# Mutating a nanobody against a bacterial DNA polymerase beta domain protein

The starting design was a 121-residue nanobody modelled against the DNA polymerase beta domain region of a bacterial protein.

Target sequence: MKREQIVQILRQYKHEVEKEHGISKMGIFGSVARNESTQASDIDVFVEMIKPDLFALAGIKNDLESKFKKSVDVVLYGKYTNNFLKQRIDRDALYV

Starting nanobody: QVQLVESGGGVVQPGRSLRLSCAASGFTLSDYQMGWYRQAPGKQRELVASILGEEGYANYADSVKGRFTISRDNSKNTMYLQMNSLKPEDTAVYYCAKIDLYGPRFQVAYWGQGTQVTVSS

Computed backbone of the complex, before any changes:
């Protein structure tokens, strides 16, 4: 699956669930965002939520793994996120 | 060293209450994603409740909403789970957990030893 397909699917997904989960930002980072992924690569997704909710993040992970048929890492982005991880996301981020 | 020590479990009749405690050391509890998990016999561990940050954003599994309350006392670096209206299906080992933001998302970085809750007639 090419990066552009992943972005399109993720954009549609964000539209479907953003109100329900209070999502303010969503995107990809890591090797997929850098266009350096292989078929074995995980898809790294970040989410910013108005009210952080681990149950919602687990649901997002499950939904996206079903849509992409690949392992997806969903990361909470916000003031609670470690600065090292924020820098990785900020460097690579492709927002949807 | 990071340590999580649970207490407050026991054997109770249906409809009764218990309050679980999780004393944390080696880190400031309110700076991290924290949760209560449980593992019933023959089942996998499941997230029951979570609390995040200084704001204390609390969320619950549907099976416990309205009956369980997660809270904390930052002066004691301790997290709590108030369990009201207990049912036999709440019988499990309950674990306090510190959730890692660096690994696979929702991976628990540290577990407590667990405390047994048994709800039976």
């Amino acid at each position: 699956m090419k990066r552009e397909q992943i972005v399109q699917i993720l954009r549609q997904y964000k539209h479907e669930v953003e109100k329900e989960h209070g999502i303010s930002k969503m995107g990809i980072f890591g090797s997929v965002a850098r266009n350096e992924s292989t078929q074995a690569s995980d898809i790294d997704v970040f989410v910013e939520m108005i009210k952080p909710d681990l149950f919602a993040l687990a649901g997002i992970k499950n939904d996206l793994e079903s849509k992409f048929k690949k392992s997806v890492d969903v990361v909470l982005y916000g003031k609670y996120t470690n600065n090292f991880l924020k820098q990785r996301i900020d460097r690579d981020a492709l927002y949807v | 060293q990071v340590q999580l020590v649970e207490s407050g479990g026991g054997v109770v009749q249906p409809g009764r209450s218990l309050r679980l405690s999780c004393a944390a050391s080696g880190f400031t509890l309110s700076d991290y994603q924290m949760g209560w998990y449980r593992q019933a016999p023959g089942k996998q561990r499941e997230l029951v409740a979570s609390i995040l940050g200084e704001e204390g954003y609390a969320n619950y599994a549907d099976s416990v909403k309205g009956r369980f309350t997660i809270s904390r006392d930052n002066s004691k670096n301790t997290m709590y789970l108030q369990m009201n209206s207990l049912k036999p299906e709440d019988t499990a080992v309950y674990y306090c957990a510190k959730i890692d933001l660096y690994g696979p998302r929702f991976q628990v970085a540290y577990w407590g030893q667990g405390t047994q809750v048994t709800v039976s007639s």

Numbering is sequential along each chain, not an antibody scheme, and residues belong to the nanobody unless marked as the target's. Q33 of CDR1 and I99 of CDR3 rested on target L54, while framework L47 and A61 covered its helical neighbour, target F55. CDR2 lay along the loop residues target K51, P52 and D53 and reached target K79 and Y80. CDR3 also set F106 against target L57 and A58, and Y102 beside target N82.

All structures and effects here were computed, not measured, with each outcome coming from a comparison of predicted interfaces.

1. E55->V replaced a CDR2 glutamate that formed a salt bridge with target K79 and a hydrogen bond to target Y80. The mutant underperformed the starting design in silico. It could not be placed reliably, so the loss of those polar bonds is only a plausible explanation.

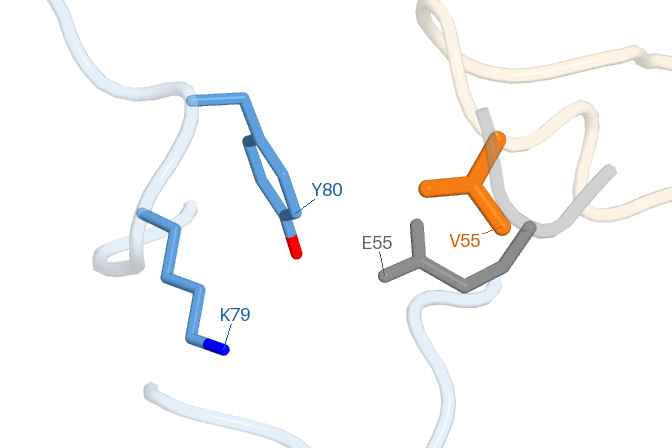
E55->V, with the old side chain in gray, the new one in orange, and target K79 and Y80 in blue. Here and below, any dashes link polar atoms that lie close in one sampled model; the text goes by what most predictions agree on, which may be fewer bonds.

2. R105->Y changed a CDR3 arginine that only grazed target D73 and V74. Predicted affinity was essentially unchanged, and the starting design remained the current lead. Tyrosine found no lasting partner, so one marginal side chain had apparently replaced another.

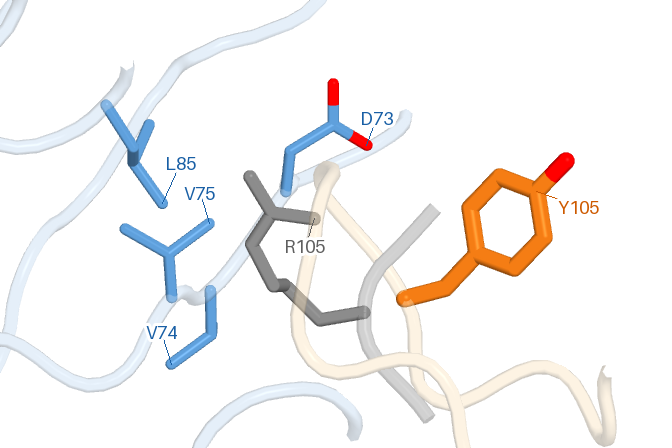
R105->Y with target D73, V74, V75 and L85.

3. Y102->A removed a CDR3 side chain that hydrogen-bonded to target N82 and lay against target N82, F84 and L85. The calculation was indifferent, and the mutation was not kept. Alanine still touched target N82, and L47 picked up target L54, suggesting that the ring brought little net benefit.

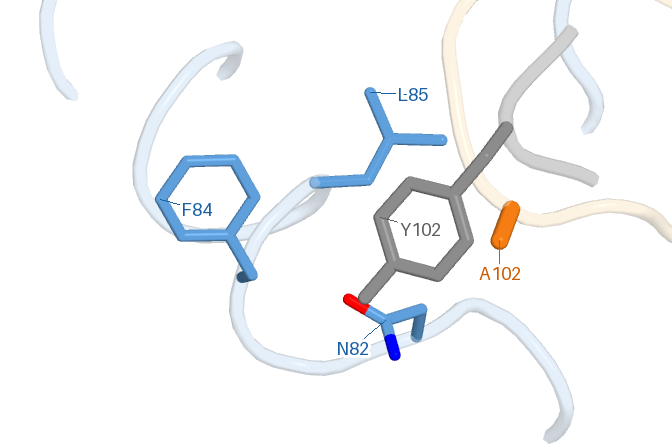
Y102->A with target N82, F84 and L85.

4. E54->G removed a CDR2 side chain that just brushed target Y80. The result was a predicted loss. No dependable pose emerged; glycine may have loosened the loop, but the contacts do not establish a cause.

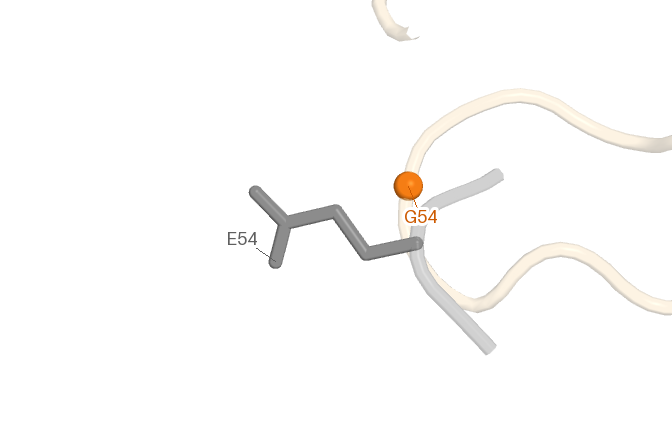
E54->G, with no target residue near enough to draw.

5. Y32->A trimmed a CDR1 tyrosine that had no persistent contact with the target. This mutant outperformed the start in silico and became the current lead. Alanine made no steady contact either, but R105 gained a salt bridge to target D73 and Y102 left target F84. The benefit was probably indirect, perhaps through the way CDR3 settled.

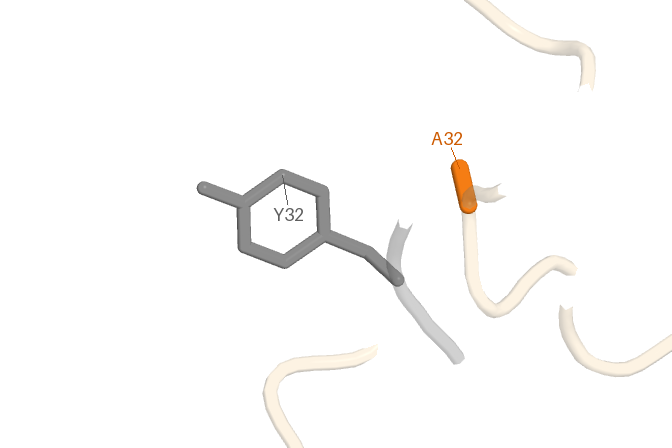
Y32->A, with no target residue within drawing range.

6. Y57->F took the hydroxyl off a CDR2 ring lying against target K51 and P52. It came out level with the current lead in the calculation and was set aside. Phenylalanine kept both contacts, implying that the ring did the work.

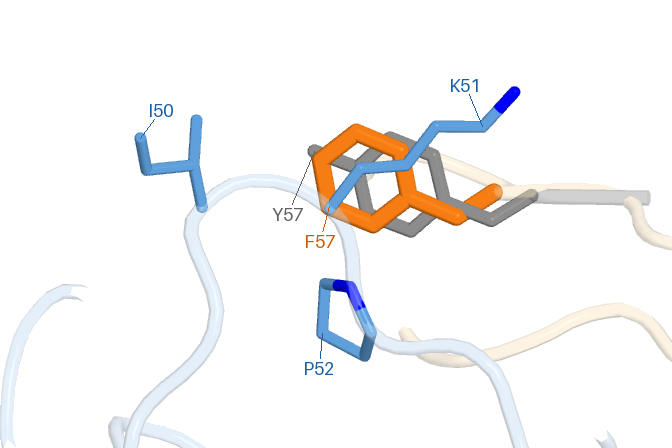
Y57->F with target I50, K51 and P52.

7. R105->N shortened the arginine that now touched target D73 and formed a salt bridge with it. Predicted affinity was higher, and the mutation joined A32 in the current lead. Asparagine leaned on target K61 and hydrogen-bonded to target D73 and the backbone of target V74, with which its own main chain also paired. L101 gained contact with target Y80. A short polar side chain seems to have let CDR3 lie close along the target's strand.

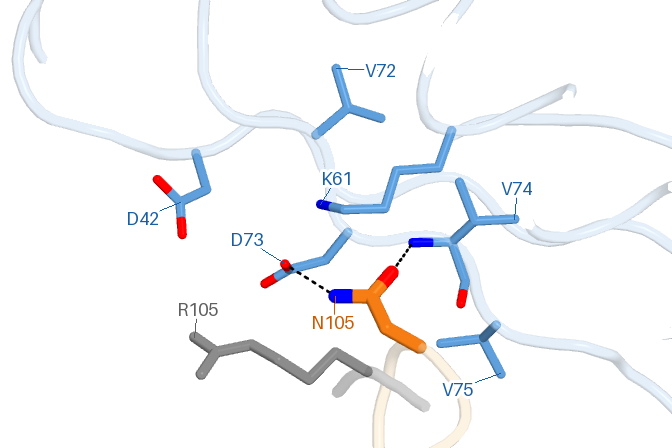
R105->N with target K61, V72, D73, V74 and V75.

8. L101->R put a charge in place of the CDR3 leucine resting on target Y80. The predicted loss was large. Arginine still reached that ring and F106 gained target L76, but Q33 lost its own contact with target Y80. The likely cost was holding a charged group in largely nonpolar surroundings.

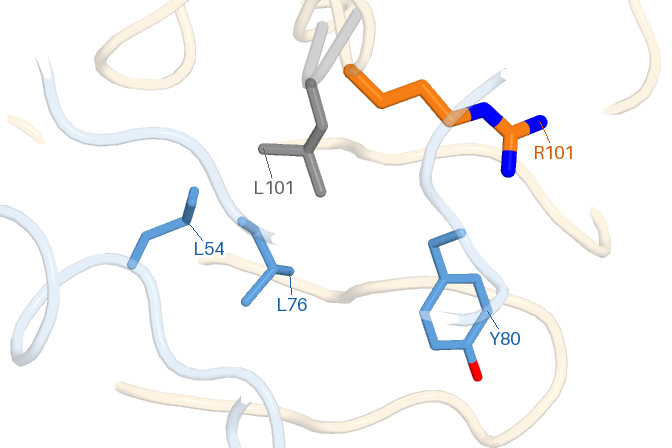
L101->R with target L54, L76 and Y80.

9. N105->Q added a methylene to the asparagine engaging target K61, D73 and V74. The calculation disfavored it. Glutamine held none of those contacts, although E54 gained a backbone hydrogen bond with target Y80. Since both residues carry an amide, reach appeared to be the deciding feature.

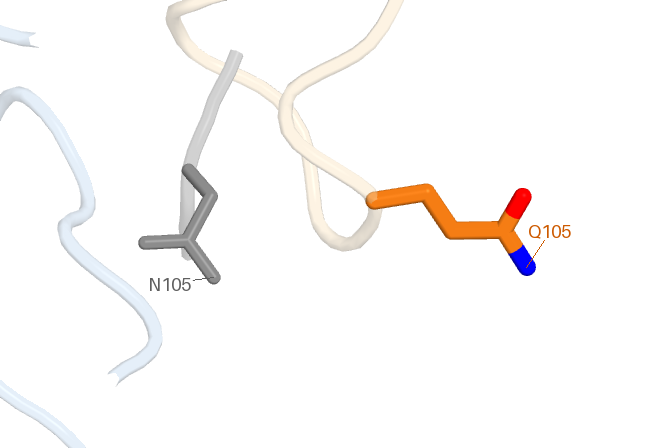
N105->Q, with the old binder laid onto the new pose and no target residue near enough to draw.

10. L52->M altered a CDR2 leucine seated on target P52 and L54. Predicted affinity fell. Methionine kept both partners and added target D53, so lost contacts were not the explanation; the branched, less flexible leucine may simply have fitted better.

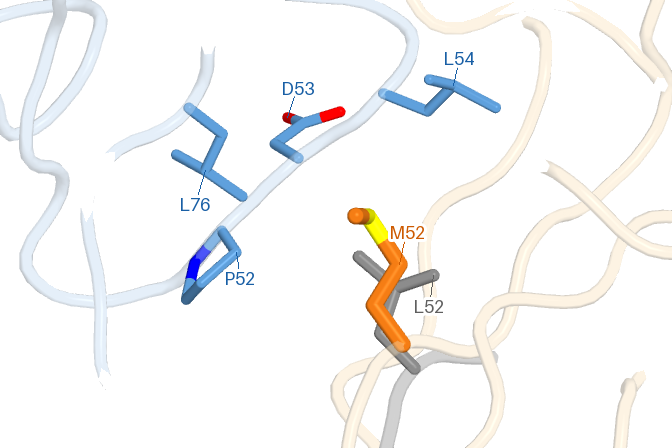
L52->M with target P52, D53, L54 and L76.

11. F106->Y added a hydroxyl to the CDR3 ring nestled against target L54, L57 and A58. In silico, the mutant underperformed the current lead. Only the contact with target L54 survived, suggesting that this nonpolar helical patch accommodated the hydroxyl poorly.

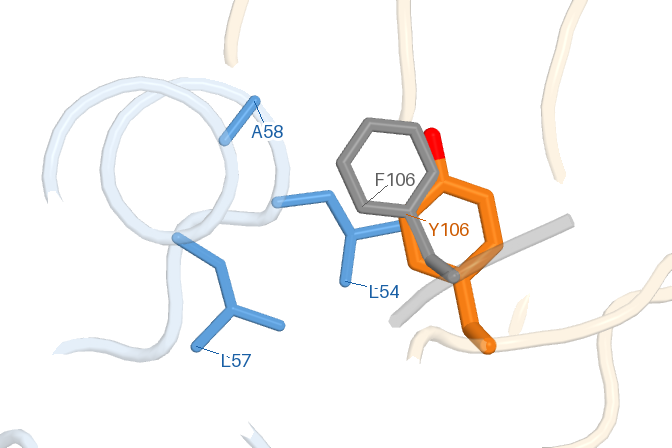
F106->Y with target L54, L57 and A58.

12. F106->D exchanged the same ring on target L54, L57 and A58 for a small acid. This too was a predicted loss. Aspartate merely skimmed target L54, L57 and V74. L101, P104 and N105 lost their contacts with target Y80, D73 and K61, respectively, while E54 and Y102 found new ones. Removing the hydrophobic anchor probably shifted CDR3.

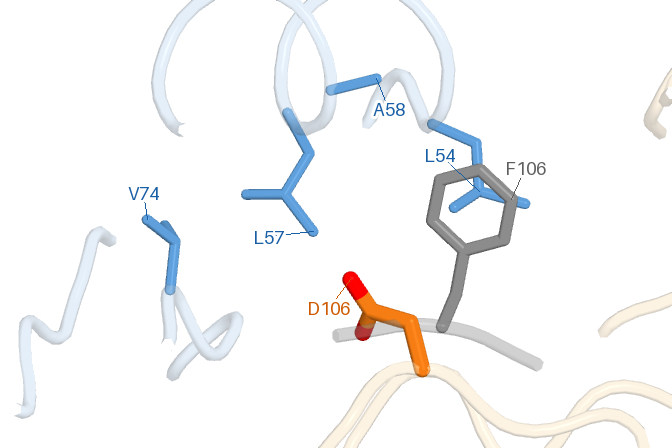
F106->D with target L54, L57, A58 and V74.

13. I99->V took one carbon from a CDR3 side chain touching target L54. It was disfavored by the calculation. Valine still met target L54, but L101 moved from target Y80 to target L76, P104 left target D73, and F106 gained target K61 and V74. Isoleucine's extra bulk may have helped position the loop.

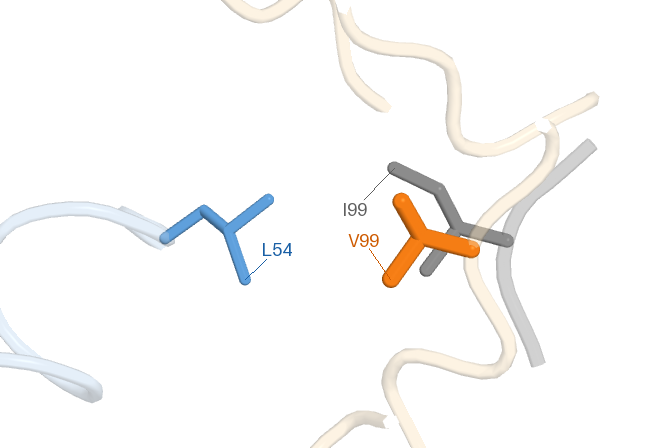
I99->V with target L54.

14. L52->V shortened the leucine on target P52 and L54. Predicted affinity was far lower. Both contacts persisted, yet Q33 and L101 came off target Y80 and P104 off target D73. A backbone hydrogen bond between E54 and target Y80 appeared, as did contact between L101 and target L76. Together with the methionine result, this suggested a need for leucine's particular shape.

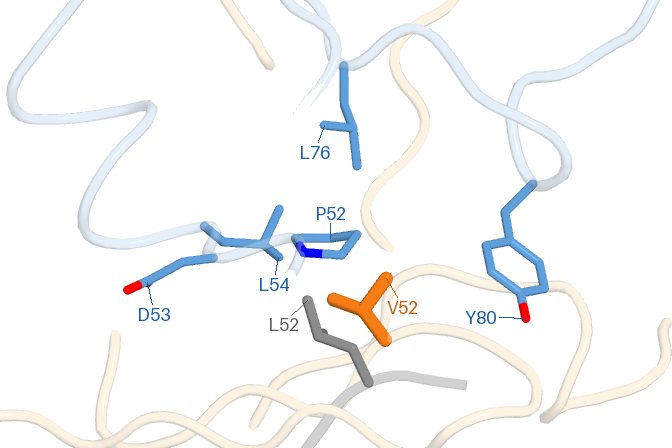
L52->V with target P52, D53, L54, L76 and Y80.

15. P104->G replaced the CDR3 proline lying against target D73. The calculation returned a loss. Glycine formed a main-chain hydrogen bond with target V74 while N105 lost its equivalent bond. L101 left target Y80, and N59 switched its hydrogen bond from target D53 to the backbone of target P52. Added flexibility may have let the strand pairing slip.

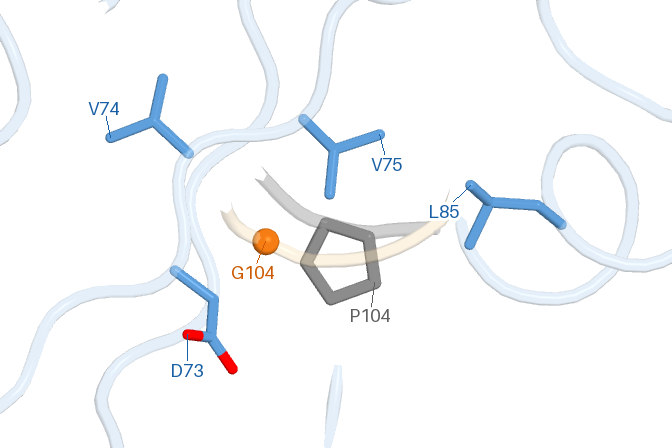
P104->G with target D73, V74, V75 and L85.

16. Y102->G removed a side chain that by now touched only target N82. This brought a predicted gain, and the mutant became the current lead. Glycine hydrogen-bonded through its backbone to target N82, including to that residue's main chain. Alanine had been neutral here, so glycine's backbone freedom may have mattered more than losing the ring, though alanine was tested in the starting background.

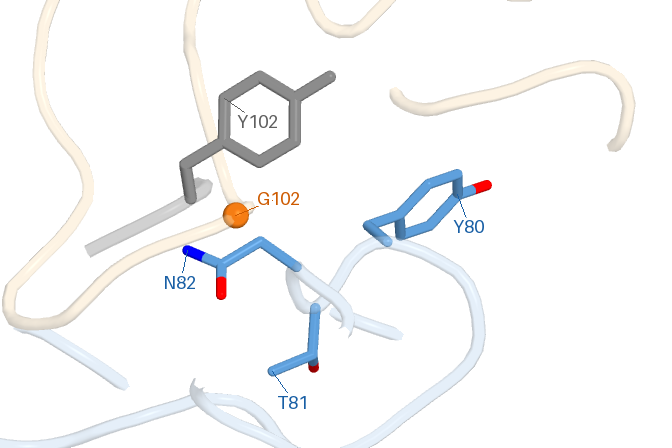
Y102->G with target Y80, T81 and N82.

17. P104->T exchanged the proline on target D73 for a branched polar residue. Predicted affinity held steady, and proline was retained. Threonine touched target D73 and V75, while F106 lost target A58. Unlike glycine, it may have restrained the backbone enough to stand in for proline.

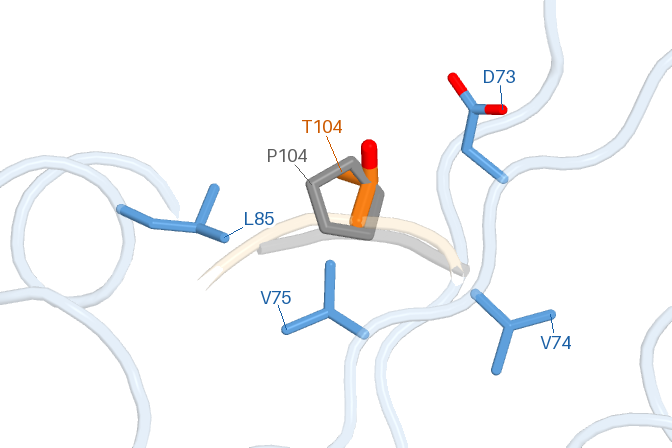
P104->T with target D73, V74, V75 and L85.

The best design was mutant 16, carrying Y32->A + Y102->G + R105->N. It far outperformed the start in silico, and its interface was predicted with confidence.

Final nanobody: QVQLVESGGGVVQPGRSLRLSCAASGFTLSDAQMGWYRQAPGKQRELVASILGEEGYANYADSVKGRFTISRDNSKNTMYLQMNSLKPEDTAVYYCAKIDLGGPNFQVAYWGQGTQVTVSS

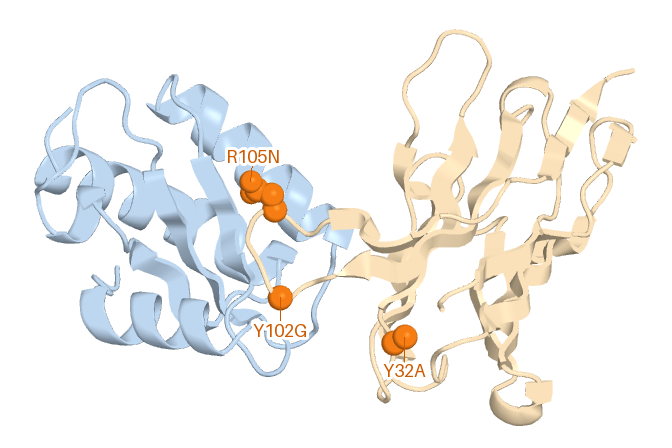
The final complex, with the target in pale blue, the binder in pale orange, and side chains that differ from the start as orange spheres.

The predictions favored a closely fitted hydrophobic core around target L54, with leucine at binder position 52, isoleucine at 99 and phenylalanine at 106, and with L101 on target Y80 alongside. At the rim they favored E55 opposite target K79, E54 over glycine, and tolerated either aromatic ring tried at 57. L47, N59 and A61 covered target F55, and Q33 met target Y80, but none of these was varied.

Within CDR3, the calculation preferred small residues that allowed backbone hydrogen bonds: asparagine at 105 against target D73 and V74, and glycine at 102 against target N82. Proline or threonine served at 104, and alanine at 32 appeared to help indirectly. The predictions argued against charge at 101, polarity at 106, longer side chains at 105, glycine at 104, and even conservative reshaping at 52 or 99.